The target is the ATP synthase epsilon chain from Eubacteriales: MAEAKIRLRIVTPSKELYNDNADMVIMRGTSGDIGVLKGHQPLTTTLGYGLLKIKNGEKELISTLFGGFVDVQPDVITIITDSAEWLDDIDIKRAEDAKKRAEERLNSKDANIDFLRAELALKRANLRINSKR

The starting binder is a nanobody: QVQLVESGGGLVQAGGSLRLSCAASGFTSDDAYFGWYRQAPGKEREFVAAIHRSRDSRYYADSVKGRFTISRDNAKNTVYLQMNSLKPEDTAVYYCAVYIIKNSGNRKVKPYWGQGTQVTVSS

The two are predicted to dock like this:
């Protein structure tokens, strides 16, 4: 029944990725996963790097979700994220190439390497690759 | 046409405070989010804080929580970032952005950005 659903809106810098109902939304905050159902108390938080899972009826939709914030209200969730990509849209070859580049940077002895940025790039690549399994 | 103009940046000693302003024009939607982002040299742009235009919904990155406060003045269509207890790692160009949320599910939505204002925190 529609009464058990919450409106979910997901916006990236280039497009609106999703604007429909959901039974449940699971996303990665900076300190762990956050699960939201209809009626959840208002919640304001930033998003980490991980997967977004949307349950809507019998379907489960999965997207990468890399950074941003979420506005949880009792009847609507709005996610504004820097990067989101549906599981089916992920280019595995490109993700494997990005992983290789990140690993090379992490193994470098170059003092100018920003190791934090390289670790985040590796995490993004691994999340993309692993989401296809 | 949407315009965003930041001001209030500058040089400040560690432990000091600055207040950034972002004056907005060219839109009327109440379902919008103002955001502050920052980019330090050699780093990716990162989220700092956001506020909904009409609701009392406020969002902060963990790195600034408790030190920075976002607020708005809807009569002036202006959003503010009060930055207290500044640290050298807060040094960056700070950008104001607005996301205007529309009711249509298939329309492109993208943020509008200001030109940025430099904040430099010396030790």
């Amino acid at each position: 029944m529609a009464e058990a659903k919450i409106r979910l809106r997901i916006v990236t810098p280039s497009k609106e990725l999703y604007n429909d109902n959901a039974d449940m939304v699971i996303m990665r905050g900076t300190s762990g996963d956050i699960g939201v159902l209809k009626g959840h108390q208002p919640l304001t938080t930033t998003l980490g790097y991980g997967l977004l899972k949307i349950k809507n009826g019998e379907k489960e939709l999965i997207s990468t979700l890399f950074g941003g914030f979420v506005d949880v209200q009792p009847d609507v969730i709005t996610i504004i994220t820097d990067s989101a990509e549906w599981l089916d849209d992920i280019d595995i070859k490109r993700a494997e190439d990005a992983k290789k580049r990140a690993e090379e940077r992490l193994n470098s002895k170059d003092a100018n390497i920003d190791f934090l940025r390289a670790e985040l790039a590796l995490k993004r690549a691994n999340l993309r690759i692993n989401s296809k399994r | 046409q949407v315009q965003l103009v930041e001001s209030g940046g500058g040089l400040v000693q560690a432990g000091g405070s600055l207040r950034l302003s972002c004056a907005a024009s060219g839109f009327t939607s109440d379902d919008a989010y103002f955001g502050w982002y920052r980019q330090a040299p050699g780093k990716e742009r990162e989220f700092v804080a956001a506020i909904h235009r009409s609701r009392d919904s406020r969002y902060y990155a963990d790195s600034v929580k408790g030190r920075f406060t976002i607020s708005r003045d809807n009569a002036k269509n202006t959003v503010y970032l009060q930055m207290n207890s500044l640290k050298p790692e807060d040094t960056a160009v700070y950008y104001c952005a607005v996301y205007i949320i529309k009711n249509s599910g298939n329309r492109k939505v993208k943020p509008y950005w200001g030109q940025g204002t430099q904040v430099t925190v010396s030790s």

The site lies mainly on the target's strands, where Val11, Phe69 and Ile80 offer hydrophobic surface among polar residues such as Arg9, Thr44 and Asp71. Numbering is sequential along each chain, not by an antibody scheme, and all mutations are in the binder. Every structure and outcome here is computed, and none is measured.

What does S57A/Y59P do in CDR2? Ser57 has no steady contact, while Tyr59 rests on target Thr44 and Phe69 and hydrogen-bonds to Asp71.

Result: Predicted binding is stronger, and this becomes the current lead. Ala57 meets target Thr44, and Pro59 covers Thr44, Thr45 and Phe69. Compact side chains may fit this patch well enough to offset the lost hydrogen bond.

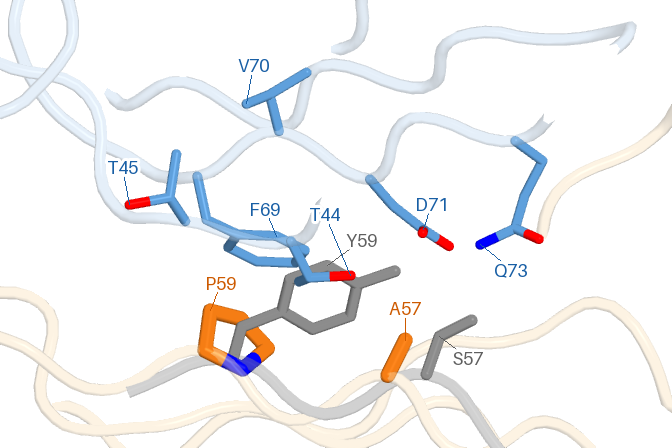
S57A/Y59P near target Thr44, Thr45 and Phe69, with old side chains gray, new ones orange and target residues blue. In every panel, a dashed line is a polar contact in that particular model; some don't hold up in repeat predictions, and the text doesn't count them.

How does Y33N fare in CDR1? Tyr33 lies against target Phe69, Asp71, Thr78 and Ile80, and hydrogen-bonds to Asp71.

Result: The mutation is computed to be strongly unfavorable, with no reliable binding pose. Asparagine can hydrogen-bond, but probably lacks the ring's reach and surface.

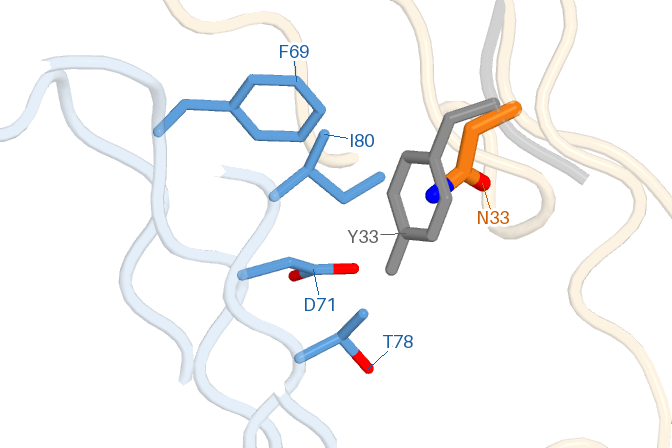
Y33N overlaid on the earlier pose, with target Phe69, Asp71, Thr78 and Ile80.

What about R107L/V109T in CDR3? Arg107 only grazes target Glu16, and Val109 sits on Val11.

Result: Predicted binding is essentially unchanged, so the lead stands. Thr109 keeps target Val11 and adds hydrogen bonds to Glu16, while Leu107 remains peripheral. The new bonds may merely replace bonds to water.

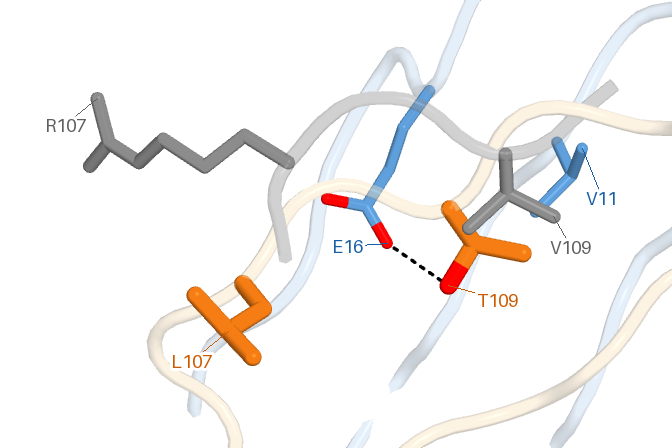
R107L/V109T beside target Val11 and Glu16.

What follows from Y33D, which puts an acid where the tyrosine meets target Phe69, Asp71, Thr78 and Ile80?

Result: Predicted binding is far weaker, and no dependable pose emerges. Besides losing the ring, the binder would likely bring a negative charge near target Asp71.

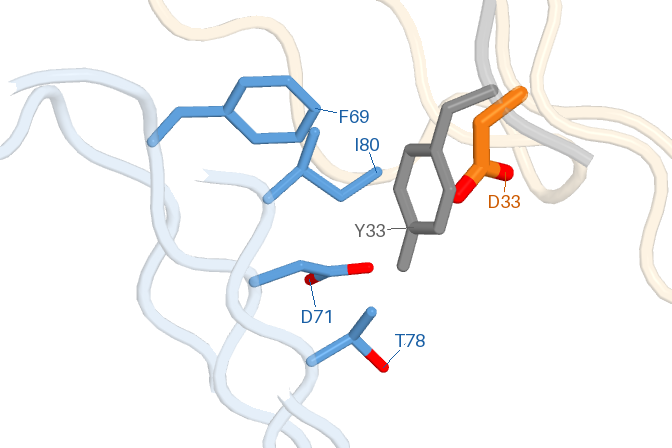
Y33D placed on the earlier pose, among target Phe69, Asp71, Thr78 and Ile80.

Where does P59Y/V109R take us? Pro59 covers target Thr44, Thr45 and Phe69, and Val109 touches Val11.

Result: The pair is computed to be unfavorable. The restored tyrosine does not recover its bond to target Asp71, and Ala57 loses Thr44. Arg109 gives up Val11, making a backbone hydrogen bond with Glu16 instead. Lost packing at either position could be responsible.

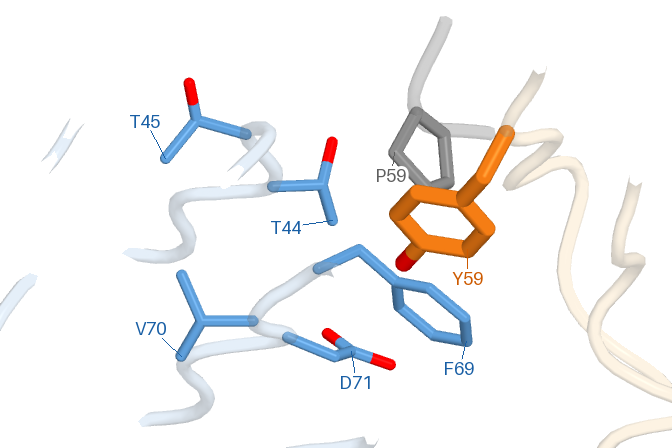
P59Y next to target Thr44, Thr45, Phe69 and Asp71.

How does the binder respond to D31I/R58K/R107L/P111Y? Asp31 forms a salt bridge with target Arg9, Arg58 and Arg107 brush Thr44 and Glu16 respectively, and Pro111 rests on Pro13.

Result: Predicted binding is much weaker. Tyr111 still meets target Pro13, but the other three have no steady contact. The broken salt bridge is one suspect, though this step cannot single out a cause.

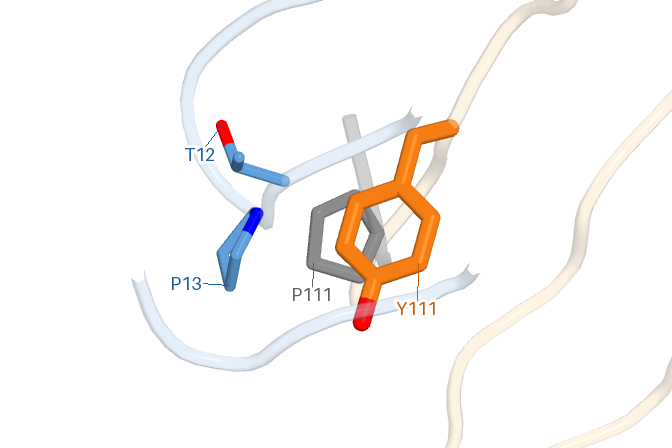
P111Y beside target Thr12 and Pro13.

What happens with V109A, which trims the side chain lying on target Val11?

Result: The mutation is computed to be roughly neutral and is not kept. Alanine still reaches target Val11, suggesting that a small contact suffices here.

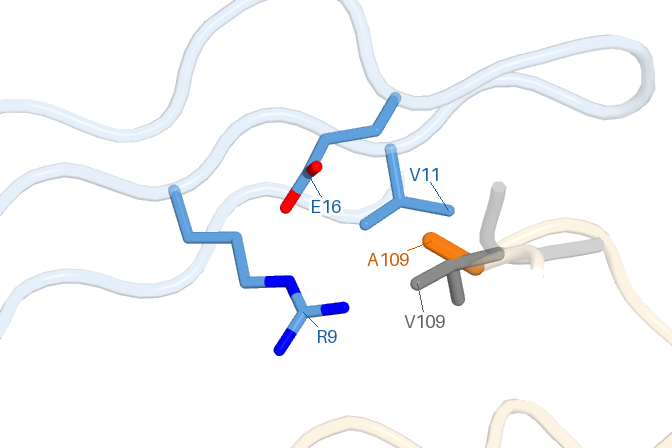
V109A with target Arg9, Val11 and Glu16.

What do we get from R58N/Y99F/N106K/K110T? In CDR3, Tyr99 lies on target Val11 and Ile80, Asn106 has no steady partner, and Lys110 skims Thr12 and Pro13. Arg58 barely reaches Thr44.

Result: The set is computed to be favorable, and all four join the current lead. Phe99 keeps both hydrophobic partners, Asn58 stays marginal, and Thr110 loses contact. Lys106 makes a backbone hydrogen bond to target Asn19. Yet Lys106 and Arg107 now sit near the like charges of target Arg7 and Arg9, and Asp31 loses its salt bridge. Shedding a hydroxyl in a hydrophobic spot may help, but no mutation can claim the credit alone.

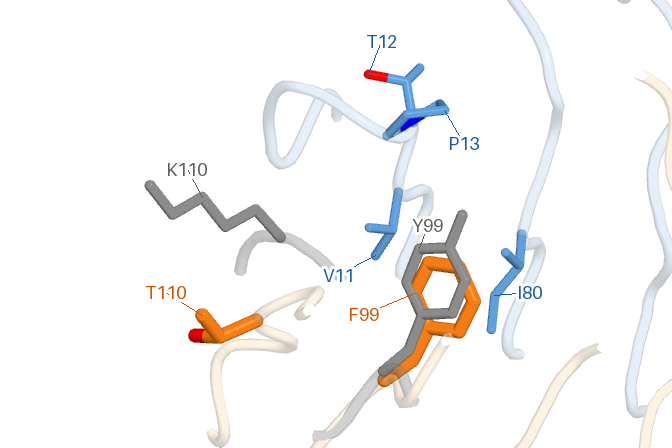
Y99F/K110T with target Val11, Thr12, Pro13 and Ile80.

What is the effect of Y33W/R55T? Tyr33 holds its patch around target Phe69 and Asp71, while Arg55 in CDR2 forms a salt bridge with Asp71 and touches Gln73.

Result: Predicted binding is weaker. Trp33 lies on target Thr44, Phe69, Asp71 and Ile80 without the hydrogen bond, and Thr55 makes no steady contact. Depriving Asp71 of both polar partners is a plausible cost.

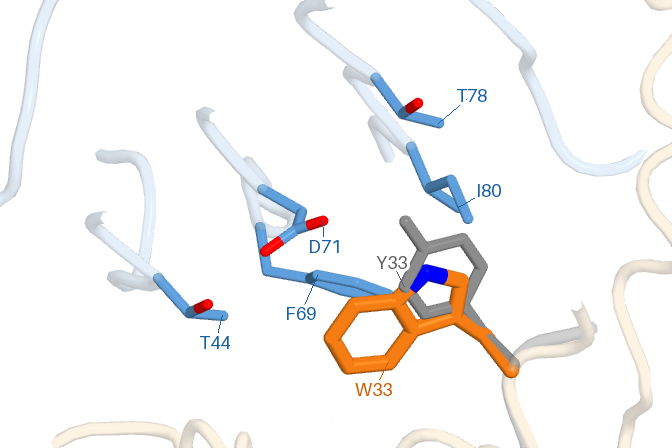
Y33W among target Thr44, Phe69, Asp71, Thr78 and Ile80.

What does R107V do, given that Arg107 sits near the positive charge of target Arg9?

Result: The change is computed to be unfavorable. Val107 touches target Asn19 and Asp31 regains Arg9, but Lys106 loses its bond to Asn19, Val109 leaves Arg9, and framework Phe47 leaves Gly68. A shift of the loop may outweigh the relief from repulsion.

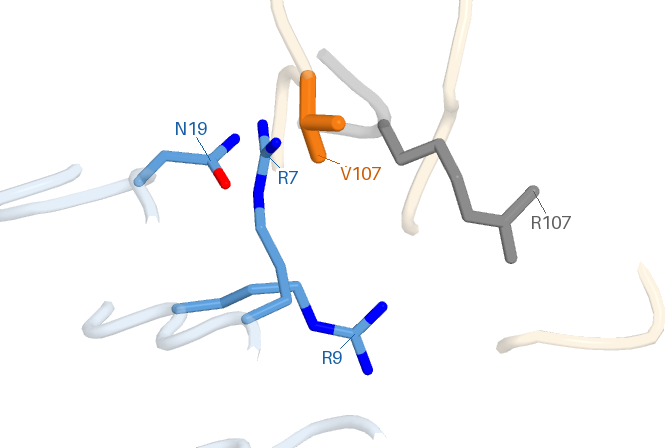
R107V near target Arg7, Arg9 and Asn19.

How about Y33F/P59R? Tyr33 donates its hydroxyl hydrogen to target Asp71, and Pro59 now rests on Thr44 and Phe69.

Result: Predicted binding is far weaker, and the binder has no trustworthy pose. The missing hydroxyl, a long charged side chain at 59, or both could explain it.

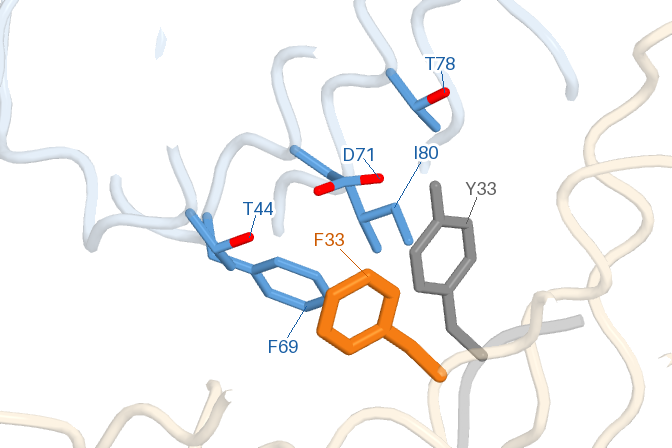
Y33F superposed on the earlier pose, with target Phe69, Asp71, Thr78 and Ile80.

What comes of A57H/F99M/R107V/V109Y? Ala57 touches target Thr44, Phe99 spans Val11 and Ile80, Arg107 is near Arg9, and Val109 meets Arg9 and Val11.

Result: This combination is computed to be very unfavorable. His57 hardly reaches target Thr44, Met99 retains only Ile80, Val107 grazes Asn19, and Tyr109 lies on Val11 and Glu16. R107V is already costly alone, and looser packing at 57 and 99 may add to the loss.

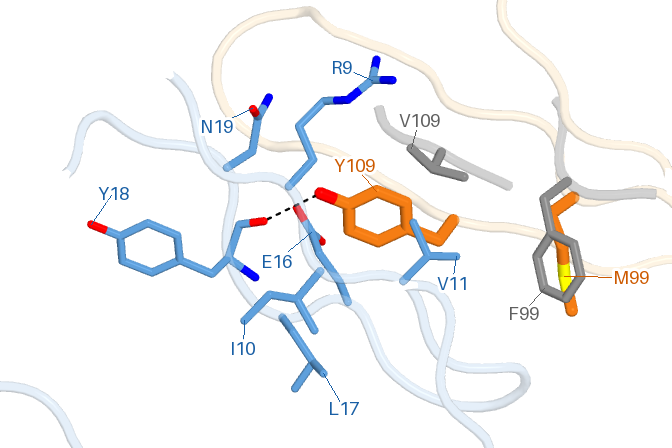
F99M/V109Y near target Arg9, Val11 and Glu16.

What should we expect of A50I/R55H/I101D/K106Y? Ala50 touches target Phe69, Arg55 pairs with Asp71, Ile101 leans on Arg9, and Lys106 lies near Arg7 while bonding to Asn19.

Result: Predicted binding is weaker despite several new contacts. Ile50 adds target Ile80, His55 hydrogen-bonds to Asp71 and Gln73, and Tyr106 covers Arg7, Arg9 and Val76. However, Asp101 scarcely meets Arg9, the salt bridge at 55 is gone, and binder Phe47 loses Phe69. These losses may matter more than the gains.

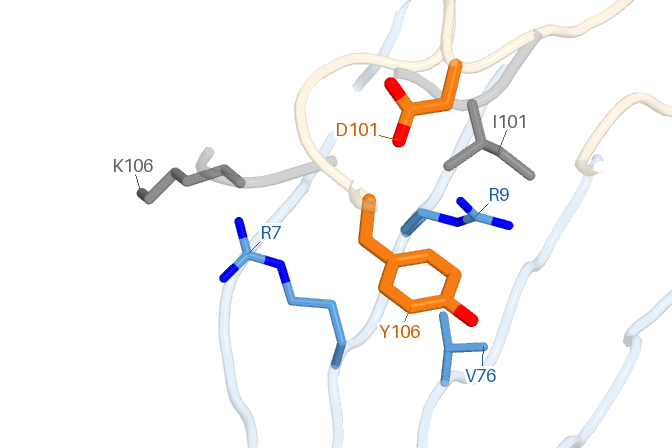
I101D/K106Y with target Arg7, Arg9 and Val76, the old binder laid onto the new pose.

What about Y33K, a positive charge in place of the ring that contacts target Phe69, Asp71, Thr78 and Ile80?

Result: The computed effect is heavily unfavorable, and the pose is uncertain. Lysine could in principle pair with target Asp71, but a flexible chain probably cannot replace the ring's packing.

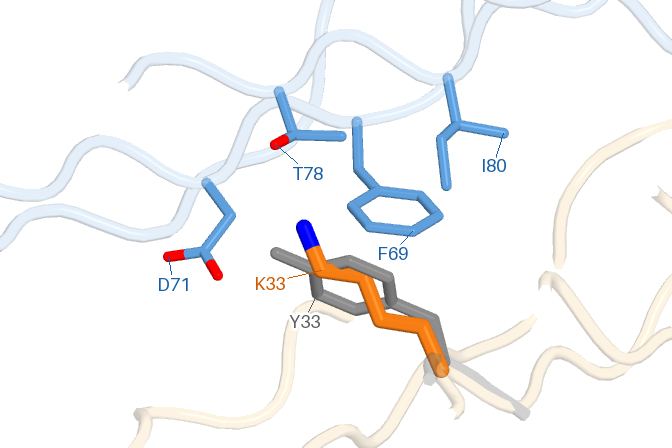
Y33K overlaid on the earlier pose, beside target Phe69, Asp71, Thr78 and Ile80.

How does I101F fare in CDR3, where the isoleucine touches only target Arg9?

Result: Predicted binding is stronger, making this the current lead. Phe101 spans target Arg9, Val11 and Thr78, so the broader ring seems to fill available space. Asp31 also regains its salt bridge, Lys108 meets target Glu16, and Arg107 is no longer close to Arg9, although Lys106 loses its bond to Asn19.

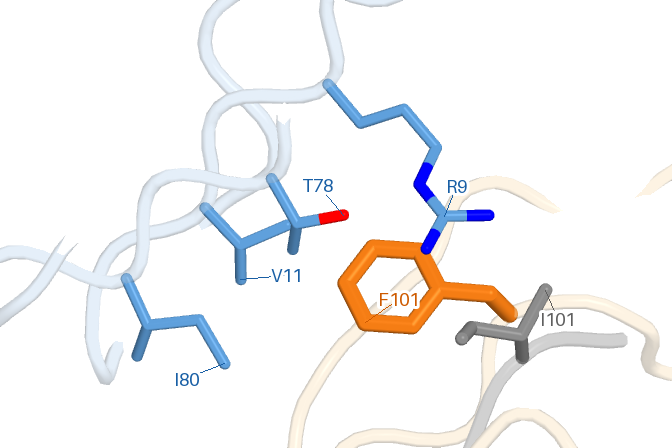
I101F against target Arg9, Val11, Thr78 and Ile80.

What does P111R do at the CDR3 position resting on target Pro13?

Result: Predicted binding stays about level, and the lead is retained. Arg111 hydrogen-bonds to the backbone of target Pro13 and Ser14 and lies against Pro13 and Lys15. The added contacts do not explain the flat outcome.

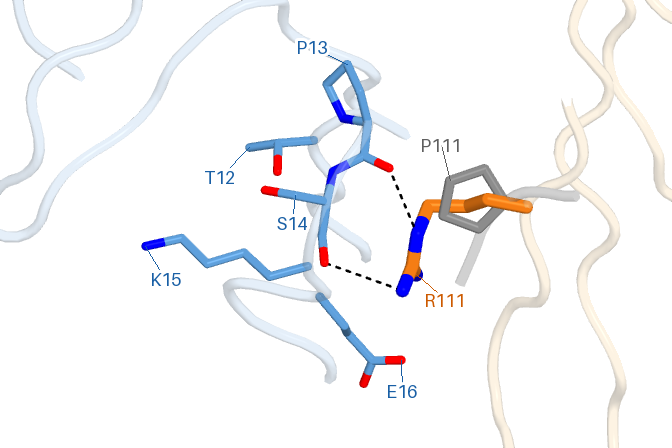
P111R beside target Pro13, Ser14 and Lys15.

The best design overall carries S57A/R58N/Y59P/Y99F/I101F/N106K/K110T. Its modelled interface is confident, and its predicted binding is far stronger than at the start: QVQLVESGGGLVQAGGSLRLSCAASGFTSDDAYFGWYRQAPGKEREFVAAIHRSRDANPYADSVKGRFTISRDNAKNTVYLQMNSLKPEDTAVYYCAVFIFKNSGKRKVTPYWGQGTQVTVSS

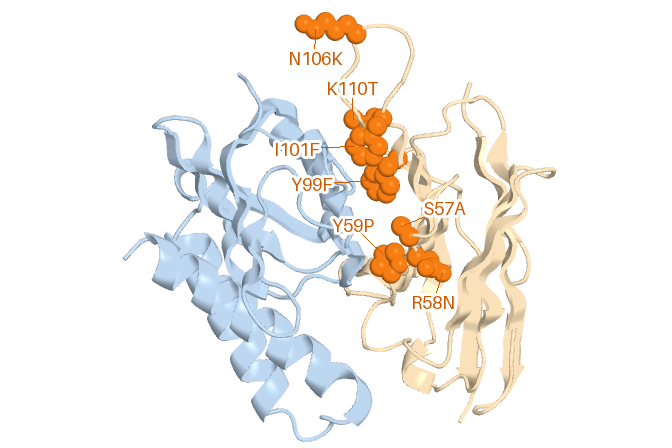
The final complex, with the target pale blue, the binder pale orange and side chains that differ from the start as orange spheres.

So what does this target want? The predictions favor tyrosine at binder position 33, packing on target Phe69 and Ile80 and hydrogen-bonding to Asp71, with Arg55 supplying a salt bridge to that same acid. They favor phenylalanine at 101, across target Arg9, Val11 and Thr78. Phe99 on Val11 and Ile80, and compact Ala57 and Pro59 on Thr44, also belong to the preferred design, though each arrives with other mutations. Around this core, binder Asp31 pairs with target Arg9, and framework Lys43 and Glu46 pair with the helical Asp114 and Arg117.

Position 109 tolerates small side chains, and 111 accepts proline or arginine. The predictions argue against short polar or charged residues at 33, valine at 107, and combinations that strip target Asp71 of its partners or loosen the packing on Val11. Extra polar contacts at the rim bring no computed gain in these steps.